# Reading the interface between a minibinder and a BLUF protein

The target, a BLUF domain-containing protein from Pseudomonadota: MPIRAVVYTSEAAADIAASRLGQTGGRLCGIVDDAARFNRDAGVTGVLLFDGARFVQYMEGPDDGLQVAYSRVLGASSHSGLIELQRGRVGQRRLPFWPMHWLPVEPTELRRVAGADWTGFVQREGTAAPTTTATGMELLRALVEPYTASPSTESP

The starting binder, 68 residues long: MAELVRELIALLDAIFFALFMGYLEFMKKSSNPEEKKERREEFIRAWREYHRMREILMRILEELERRQ

In silico complex, binder last:
Amino acid sequence: MPIRAVVYTSEAAADIAASRLGQTGGRLCGIVDDAARFNRDAGVTGVLLFDGARFVQYMEGPDDGLQVAYSRVLGASSHSGLIELQRGRVGQRRLPFWPMHWLPVEPTELRRVAGADWTGFVQREGTAAPTTTATGMELLRALVEPYTASPSTESP
Amino acid sequence: MAELVRELIALLDAIFFALFMGYLEFMKKSSNPEEKKERREEFIRAWREYHRMREILMRILEELERRQ
């Protein structure tokens, strides 16, 4: 069963981006909760980066589930100006941690991820030298990693 | 009982979003790399705790709604 992925950037709707305290959090969290429920049933995992104004979202899963999940994203009123950065096969899951989760990021971090090279969802193995230009997938993974510490951190 | 849990989740979300906005403001205004590094680490820990609490509340809510 091949795993496919899609990554895009978009502008958050005004009532999410610059809203009053509490109201902004409620709408974003509700959208993420709904996406997580659908994605869980569809076999999709992913993450939504939010910098206070813009999104970058990565989703991966079986083709059928991913197509529907992405169709829901394309029709959502929570954002506009969607730009697809990449879509294709990834072979195996890259971010298997959540059906969907939002992560707070700084605007500079989001711009780096959105402007990176997403060709082929390349993620190189081993220790990368600090001078190596990171791919989009590598930057995303690095941003996600600190947030993956689970309350149940049991070793195998 | 389910309504009270929904209210707690909404309050937790609001509190965390306020922390996030304050974090972004601090990072925008600070010019000290060491202060920014420390604040980022503290913020990530706060996110983990927020997420853990939120997961617990969501599970309680799901159980309460299942019983109804």
């Amino acid at each position: 069963m091949p795993i496919r992925a899609v990554v895009y950037t978009s502008e958050a709707a005004a009532d999410i981006a610059a809203s009053r305290l509490g109201q902004t959090g409620g709408r974003l969290c509700g959208i993420v909760d709904d996406a997580a429920r659908f994605n869980r049933d569809a076999g999709v995992t992913g993450v939504l980066l939010f910098d206070g104004a813009r999104f970058v979202q990565y989703m991966e899963g079986p083709d059928d589930g991913l197509q529907v999940a992405y169709s829901r994203v394309l029709g959502a009123s929570s954002h506009s100006g969607l730009i697809e950065l990449q879509r294709g096969r990834v072979g195996q899951r890259r971010l298997p941690f959540w059906p969907m989760h939002w992560l707070p990021v700084e605007p500079t971090e989001l711009r780096r991820v959105a402007g990176a090279d997403w060709t082929g969802f390349v993620q190189r193995e081993g220790t990368a030298a600090p001078t190596t230009t990171a791919t989009g997938m590598e930057l995303l993974r690095a941003l996600v990693e600190p947030y993956t510490a689970s309350p149940s951190t049991e070793s195998p | 009982m389910a309504e009270l849990v929904r209210e707690l989740i909404a309050l937790l979300d609001a509190i965390f979003f306020a922390l996030f906005m304050g974090y972004l403001e601090f990072m925008k205004k600070s010019s000290n790399p060491e202060e920014k590094k420390e604040r980022r680490e503290e913020f990530i820990r706060a996110w983990r705790e927020y997420h853990r609490m939120r997961e617990i509340l969501m599970r309680i809510l799901e159980e309460l709604e299942r019983r109804q």

Two binder helices lie across a target site that includes Phe50, the strand from His101 to Pro104, Pro146 and Tyr147, and the acidic Asp33, Glu106 and Glu109. None of these binders has been made or assayed, so all structures and binding effects are predictions.

Each trial makes substitutions in the binder and is compared with the baseline, the top-ranked design up to that point.

## The aromatic patch and the acidic rim

What follows from p.Phe17Leu + p.Phe20Trp? Binder Phe17 rests on target Thr24, Gly25, Phe50 and Trp102, and binder Phe20 on Phe50, Asp51, Trp102 and Pro104.

The pair ranks worse and is dropped. Leu17 keeps only Gly25 and Trp102, while Trp20 adds target Leu21 and Gly52. Either substitution could be responsible.

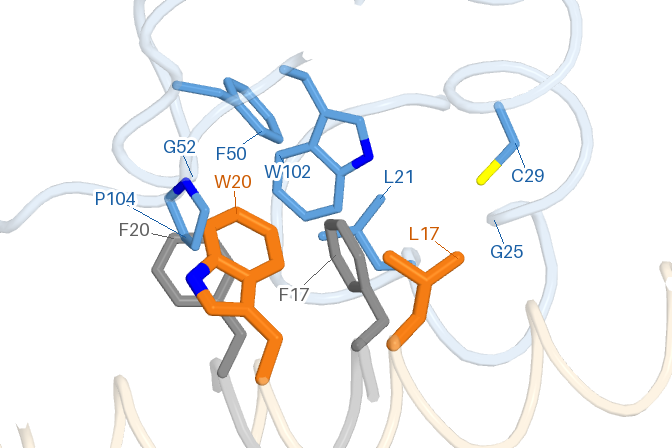
The p.Phe17Leu + p.Phe20Trp substitutions near target Phe50, Trp102 and Pro104, with old side chains gray, new ones orange and target residues blue. Each close-up shows one of several predicted models, with close polar atoms joined by dashes; the description keeps to bonds found in a majority of the models.

Binder Arg40 forms salt bridges with target Glu106 and Glu109. How does p.Arg40Lys compare?

It is a better predicted binder and becomes the baseline. Lys40 bridges only to Glu109. Its compact charged tip may suit a single partner, though the contacts alone do not explain the gain.

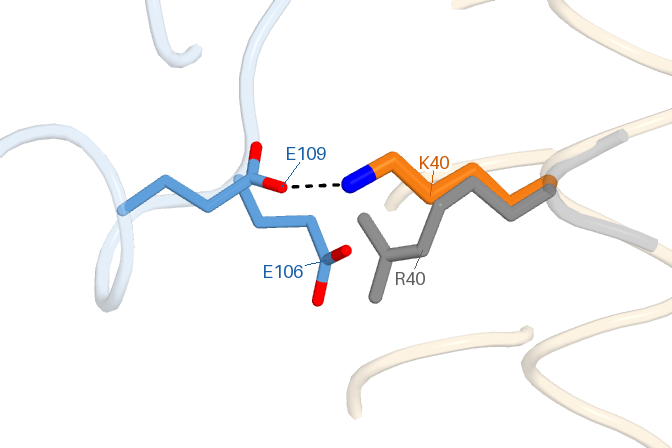
The p.Arg40Lys substitution with target Glu106 and Glu109.

What about p.Met27Arg + p.Met58Lys, where binder Met27 lies against target Glu106 and Met58 grazes target Asp33?

The calculation disfavors this pair, and the baseline stays. Each new side chain forms a salt bridge with its acidic neighbor. Exposed charge pairs may not repay the cost of shedding water and immobilizing long side chains.

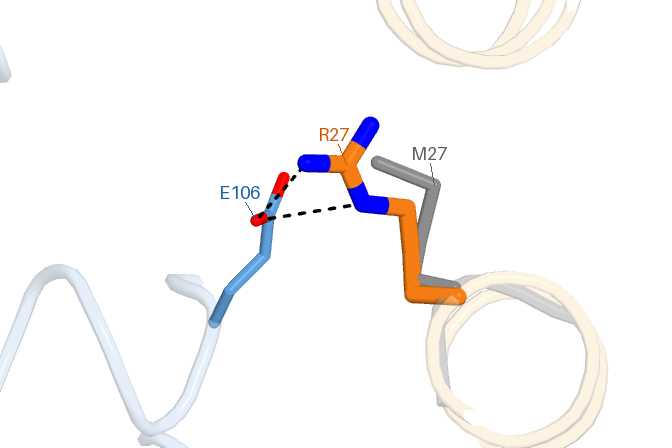
The p.Met27Arg substitution beside target Glu106.

Binder Phe16 touches target Trp102 and Pro104, Phe43 touches Pro104, and Met58 skims Asp33. What does p.Phe16Tyr + p.Phe43Tyr + p.Met58Val do?

It ranks far worse and is discarded. Tyr16 loses Pro104, Tyr43 keeps it, and Val58 has no stable partner. Binder His51 also loses a hydrogen bond to target His101. A hydroxyl may be awkward beside the nonpolar proline, but no substitution is isolated.

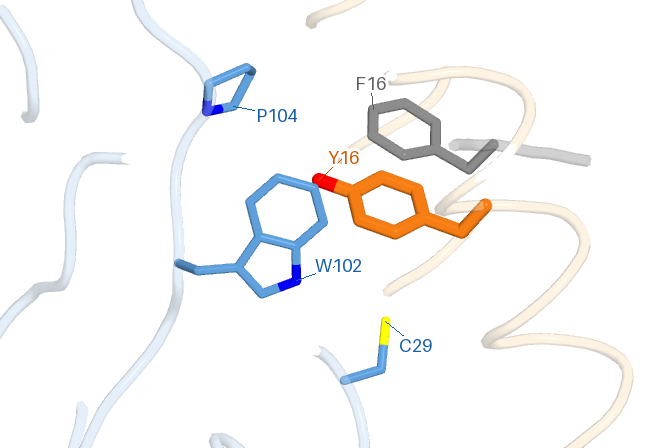
The p.Phe16Tyr substitution with target Cys29, Trp102 and Pro104.

## Helix 1 and the target's loops

How does p.Phe17Leu + p.Lys37Arg fare? Binder Phe17 spans target Thr24, Gly25, Phe50 and Trp102, while Lys37 makes no lasting contact.

The pair is predicted to be neutral and is not kept. Leu17 again holds just Gly25 and Trp102, and Arg37 stays free. The ring at 17 seems dispensable, which casts suspicion on Trp20 in the first trial.

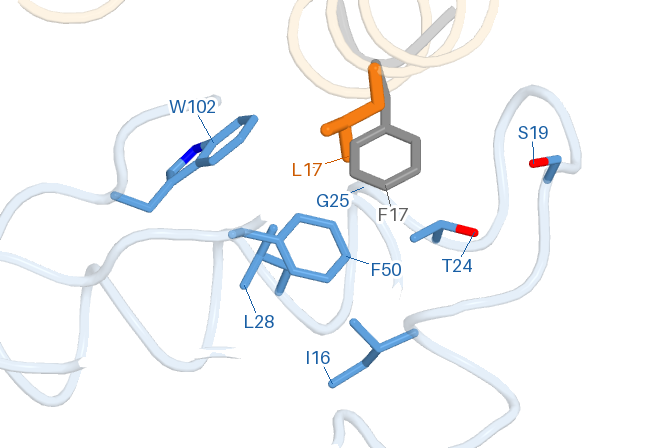
The p.Phe17Leu substitution with target Thr24, Gly25, Phe50 and Trp102.

And p.Ala14Gln + p.Phe17Met, replacing the same ring and a binder alanine that brushes target Gly22?

The ranking is essentially unchanged, so the baseline stands. Gln14 still only brushes Gly22, and Met17 touches Gly25 and Trp102, as leucine does. A sizable nonpolar side chain is probably enough at 17.

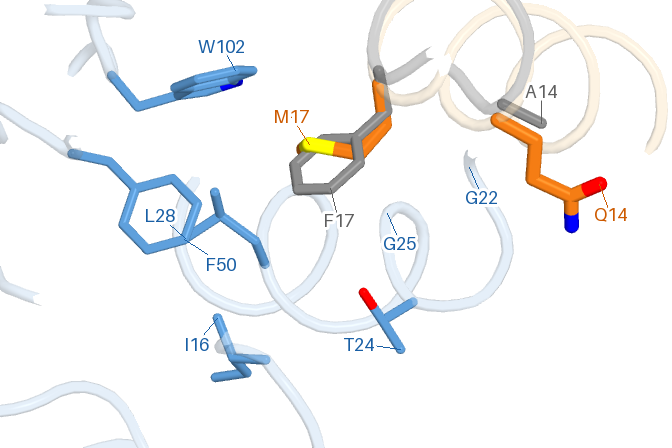
The p.Ala14Gln + p.Phe17Met substitutions near target Gly22, Gly25 and Trp102.

## Contacts on both helices

Binder Met27 leans on target Glu106, and Ile44 on target Pro146 and Tyr147. What comes of p.Met27Asn + p.Ile44Val?

This is a poorer predicted binder and is set aside. Asn27 adds a hydrogen bond to Glu106, and Val44 keeps both partners. Valine, one carbon smaller, may fill the space less well, although Asn27 could share the blame.

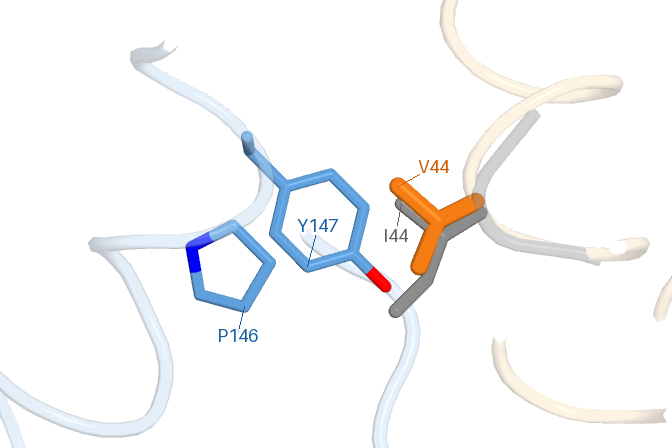
The p.Ile44Val substitution against target Pro146 and Tyr147.

What is the effect of p.Met21Ile + p.Tyr23Lys + p.Arg54Asn? Binder Met21 has no regular partner, Tyr23 hydrogen-bonds to target Glu106, and Arg54 pairs with target Asp33.

The design ranks far worse and is dropped. It cannot be placed reliably on the target, so its contacts are unknown. Losing the Asp33 salt bridge is one plausible cause.

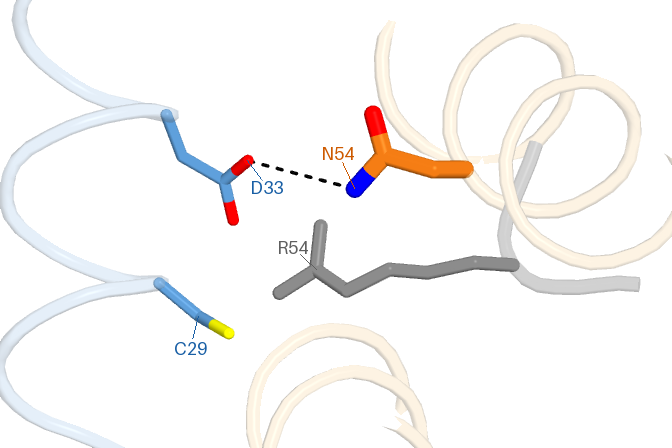
The p.Arg54Asn substitution with target Cys29 and Asp33.

What does p.Phe20Trp do alone, replacing the binder ring that sits among target Phe50, Asp51, Trp102 and Pro104?

It is predicted to be deleterious and is not adopted. Trp20 keeps those neighbors and adds target Gly52, but binder Phe17 loses Phe50. The larger ring probably crowds a space that phenylalanine already fills.

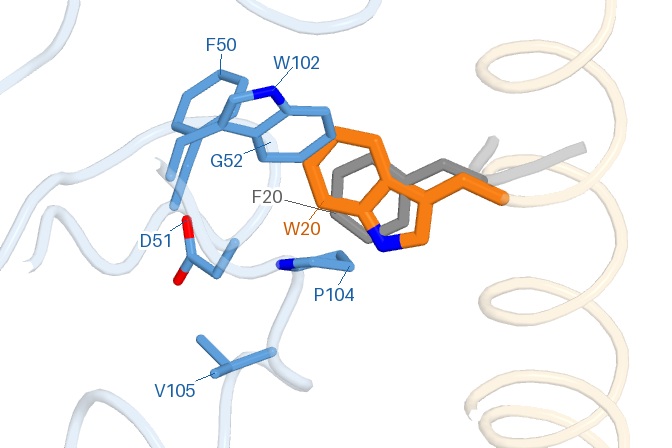
The p.Phe20Trp substitution among target Phe50, Asp51, Gly52, Trp102 and Pro104.

Binder Met21 lacks a steady partner, His51 touches and hydrogen-bonds to target His101, and Met58 just reaches target Asp33. How does p.Met21Gln + p.His51Gln + p.Met58Lys rank?

The calculation favors it, and all three enter the baseline. Gln21 grazes target Ser19, Gln51 rests on His101 without the hydrogen bond, and Lys58 bridges to Asp33. Binder Trp47 gains a hydrogen bond to the target's Trp102 backbone, while Phe17 loses Phe50. The new polar links may help, but Lys58 also appears in an earlier disfavored pair, so the credit is uncertain.

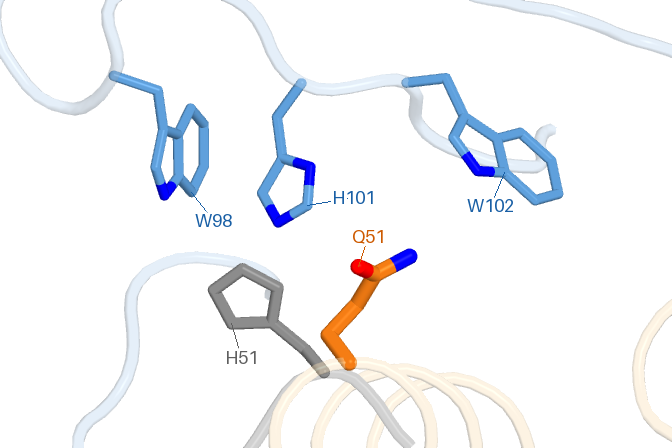
The p.His51Gln substitution near target Trp98, His101 and Trp102.

What happens with p.Gln51Ser + p.Arg54Lys? Binder Gln51 lies on target His101, and Arg54 touches target Cys29 while bridging to Asp33.

The pair is expected to reduce affinity, so the baseline holds. Both replacements make only glancing contact, and binder Trp47 loses its hydrogen bond to the target backbone. The shorter side chains probably lack the reach.

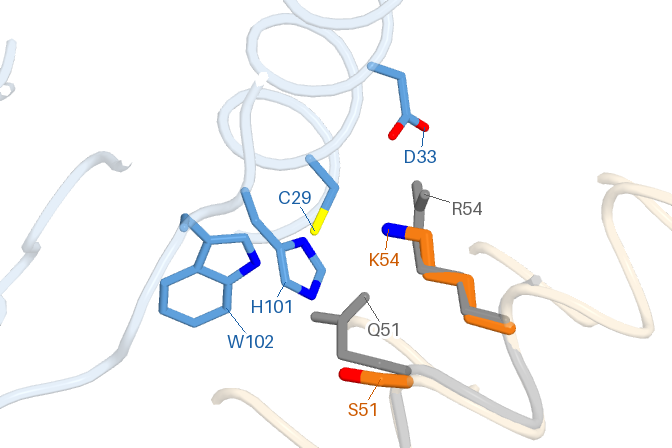
The p.Gln51Ser + p.Arg54Lys substitutions with target Cys29, Asp33 and His101.

## Around target Pro104, Pro146 and Tyr147

Binder Gln21 lightly touches target Ser19, and Ile44 sits on target Pro146 and Tyr147. Where does p.Gln21Gly + p.Ile44Val land?

It ranks worse and is left behind. Gly21 loses touch with the target, Val44 keeps both neighbors, and binder Trp47 again loses its hydrogen bond. Valine is now common to two disfavored pairs, though glycine may also loosen helix 1.

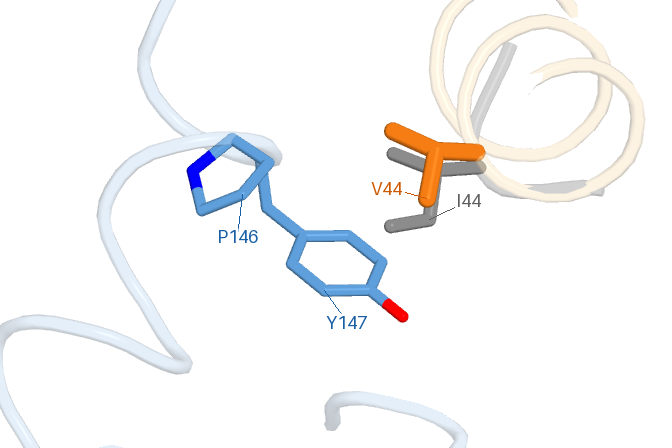
The p.Ile44Val substitution beside target Pro146 and Tyr147.

How does p.Ile44Met alone affect the binder position resting on target Pro146 and Tyr147?

The result is a far poorer predicted binder, and isoleucine stays. Met44 touches only Tyr147. Binder Tyr23 gains a hydrogen bond to target Glu106, but Trp47 loses its own, and binder Phe16 and Arg48 lose target Pro104 and Ala149, respectively. A long, unbranched side chain may shift how the whole binder sits.

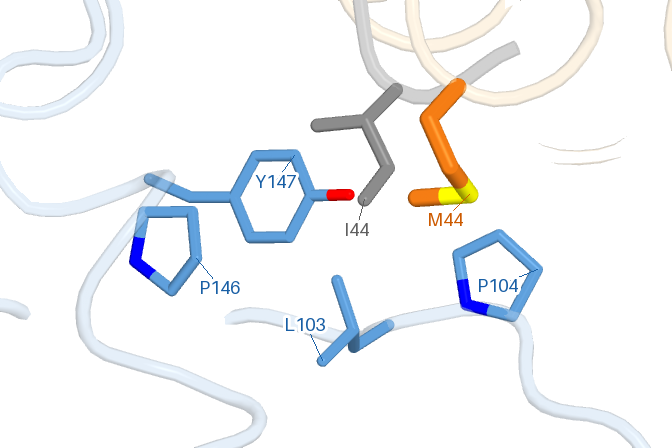
The p.Ile44Met substitution with target Leu103, Pro104, Pro146 and Tyr147.

What of p.Phe16Tyr + p.Ile44Leu, given that binder Phe16 touches target Trp102 and Pro104, and Ile44 touches Pro146 and Tyr147?

The calculation finds little difference, and neither is kept. Tyr16 loses steady contact, and Leu44 holds only Tyr147. Binder Trp47 trades target His101, Leu103 and its hydrogen bond for packing against Trp102. New polar links from binder Tyr23 and Lys40 to target Glu106 may compensate. Since leucine also gives up Pro146, that loss alone seems not to explain methionine's result.

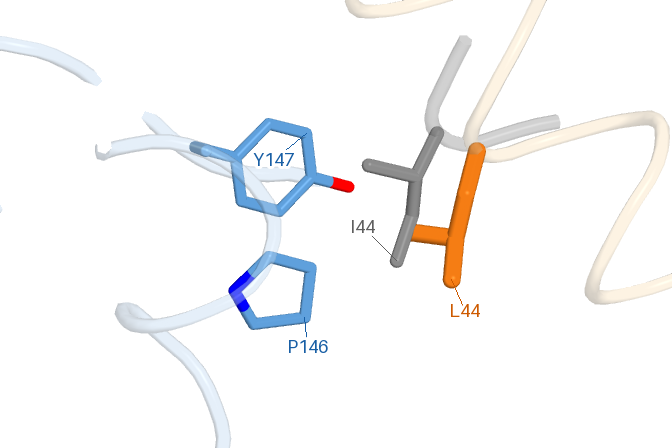
The p.Ile44Leu substitution near target Pro146 and Tyr147.

Binder Pro33 makes no consistent target contact, and Phe43 rests on target Pro104. What does p.Pro33Glu + p.Phe43Leu bring?

The pair is expected to enhance affinity and becomes the baseline. Glu33 finds no partner, and Leu43 keeps Pro104. Among other shifts, binder Phe17 regains target Phe50 but loses Leu28, and Trp47 reaches target Trp98. The smaller leucine may let the helices settle, or glutamate may alter the start of helix 2.

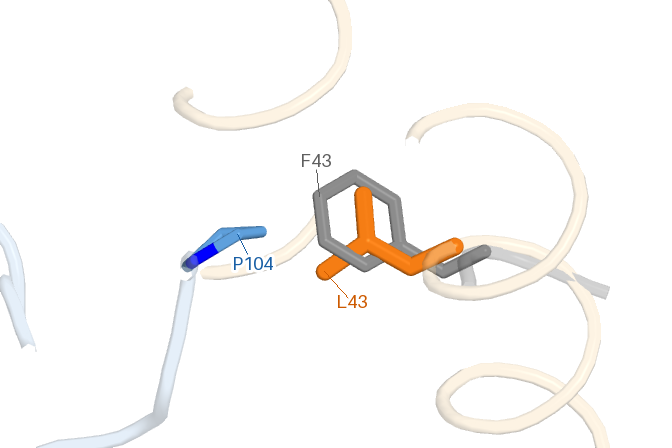
The p.Phe43Leu substitution against target Pro104.

How does p.Phe16Tyr + p.Ile44Leu + p.Arg54Glu fare? Binder Phe16 touches target Trp102 and Pro104, Ile44 touches Pro146 and Tyr147, and Arg54 bridges to Asp33.

It ranks far worse and is discarded, with no trustworthy binding arrangement to inspect. The first two substitutions are neutral together on the previous baseline, so repulsion between binder Glu54 and target Asp33 is the likeliest cause.

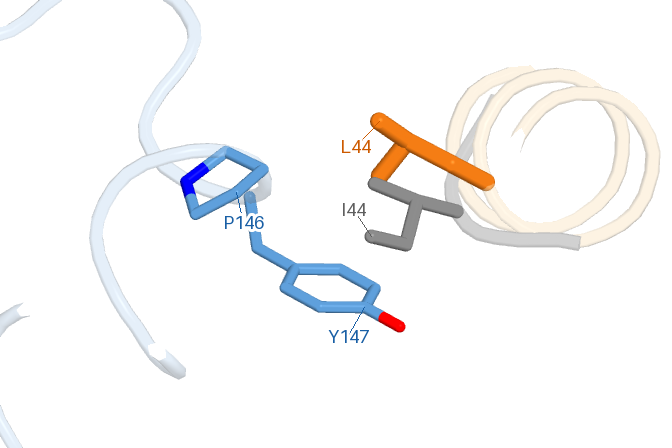
The p.Ile44Leu substitution with target Pro146 and Tyr147.

## What this target wants

The best design carries p.Met21Gln + p.Pro33Glu + p.Arg40Lys + p.Phe43Leu + p.His51Gln + p.Met58Lys. It ranks far better than the start, and its interface is predicted with confidence.

Its sequence: MAELVRELIALLDAIFFALFQGYLEFMKKSSNEEEKKERKEELIRAWREYQRMREILKRILEELERRQ

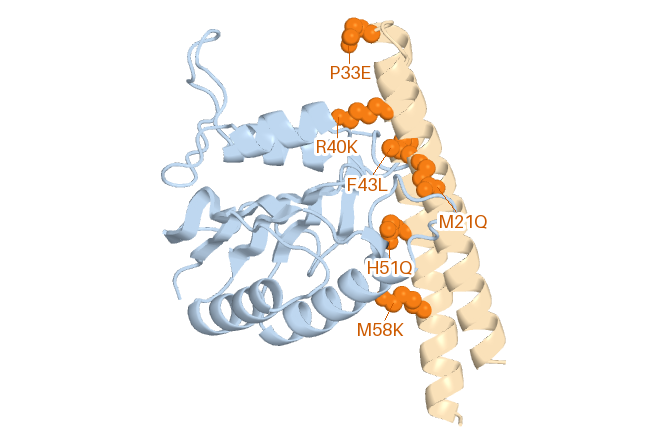
The final complex, with the target pale blue, the binder pale orange and side chains that differ from the start as orange spheres.

The predictions favor a closely fitted nonpolar center. Binder Phe20 sits between target Phe50 and Trp102, Phe16 and Leu43 meet Pro104, and Ile44 covers Pro146 and Tyr147. Binder Trp47, never substituted, lies along the target strand and hydrogen-bonds to its backbone. Position 17 appears to accept phenylalanine, leucine or methionine.

At the edges, they favor binder Lys40 facing target Glu109, Arg54 and Lys58 facing Asp33, and glutamines at 21 and 51. Of these, only Lys40 is tried alone.

The clearest things to avoid are tryptophan at 20 and methionine at 44. Valine at 44 and any replacement of Arg54 are also disfavored, though only in combinations. An extra salt bridge or hydrogen bond does not by itself ensure better predicted binding.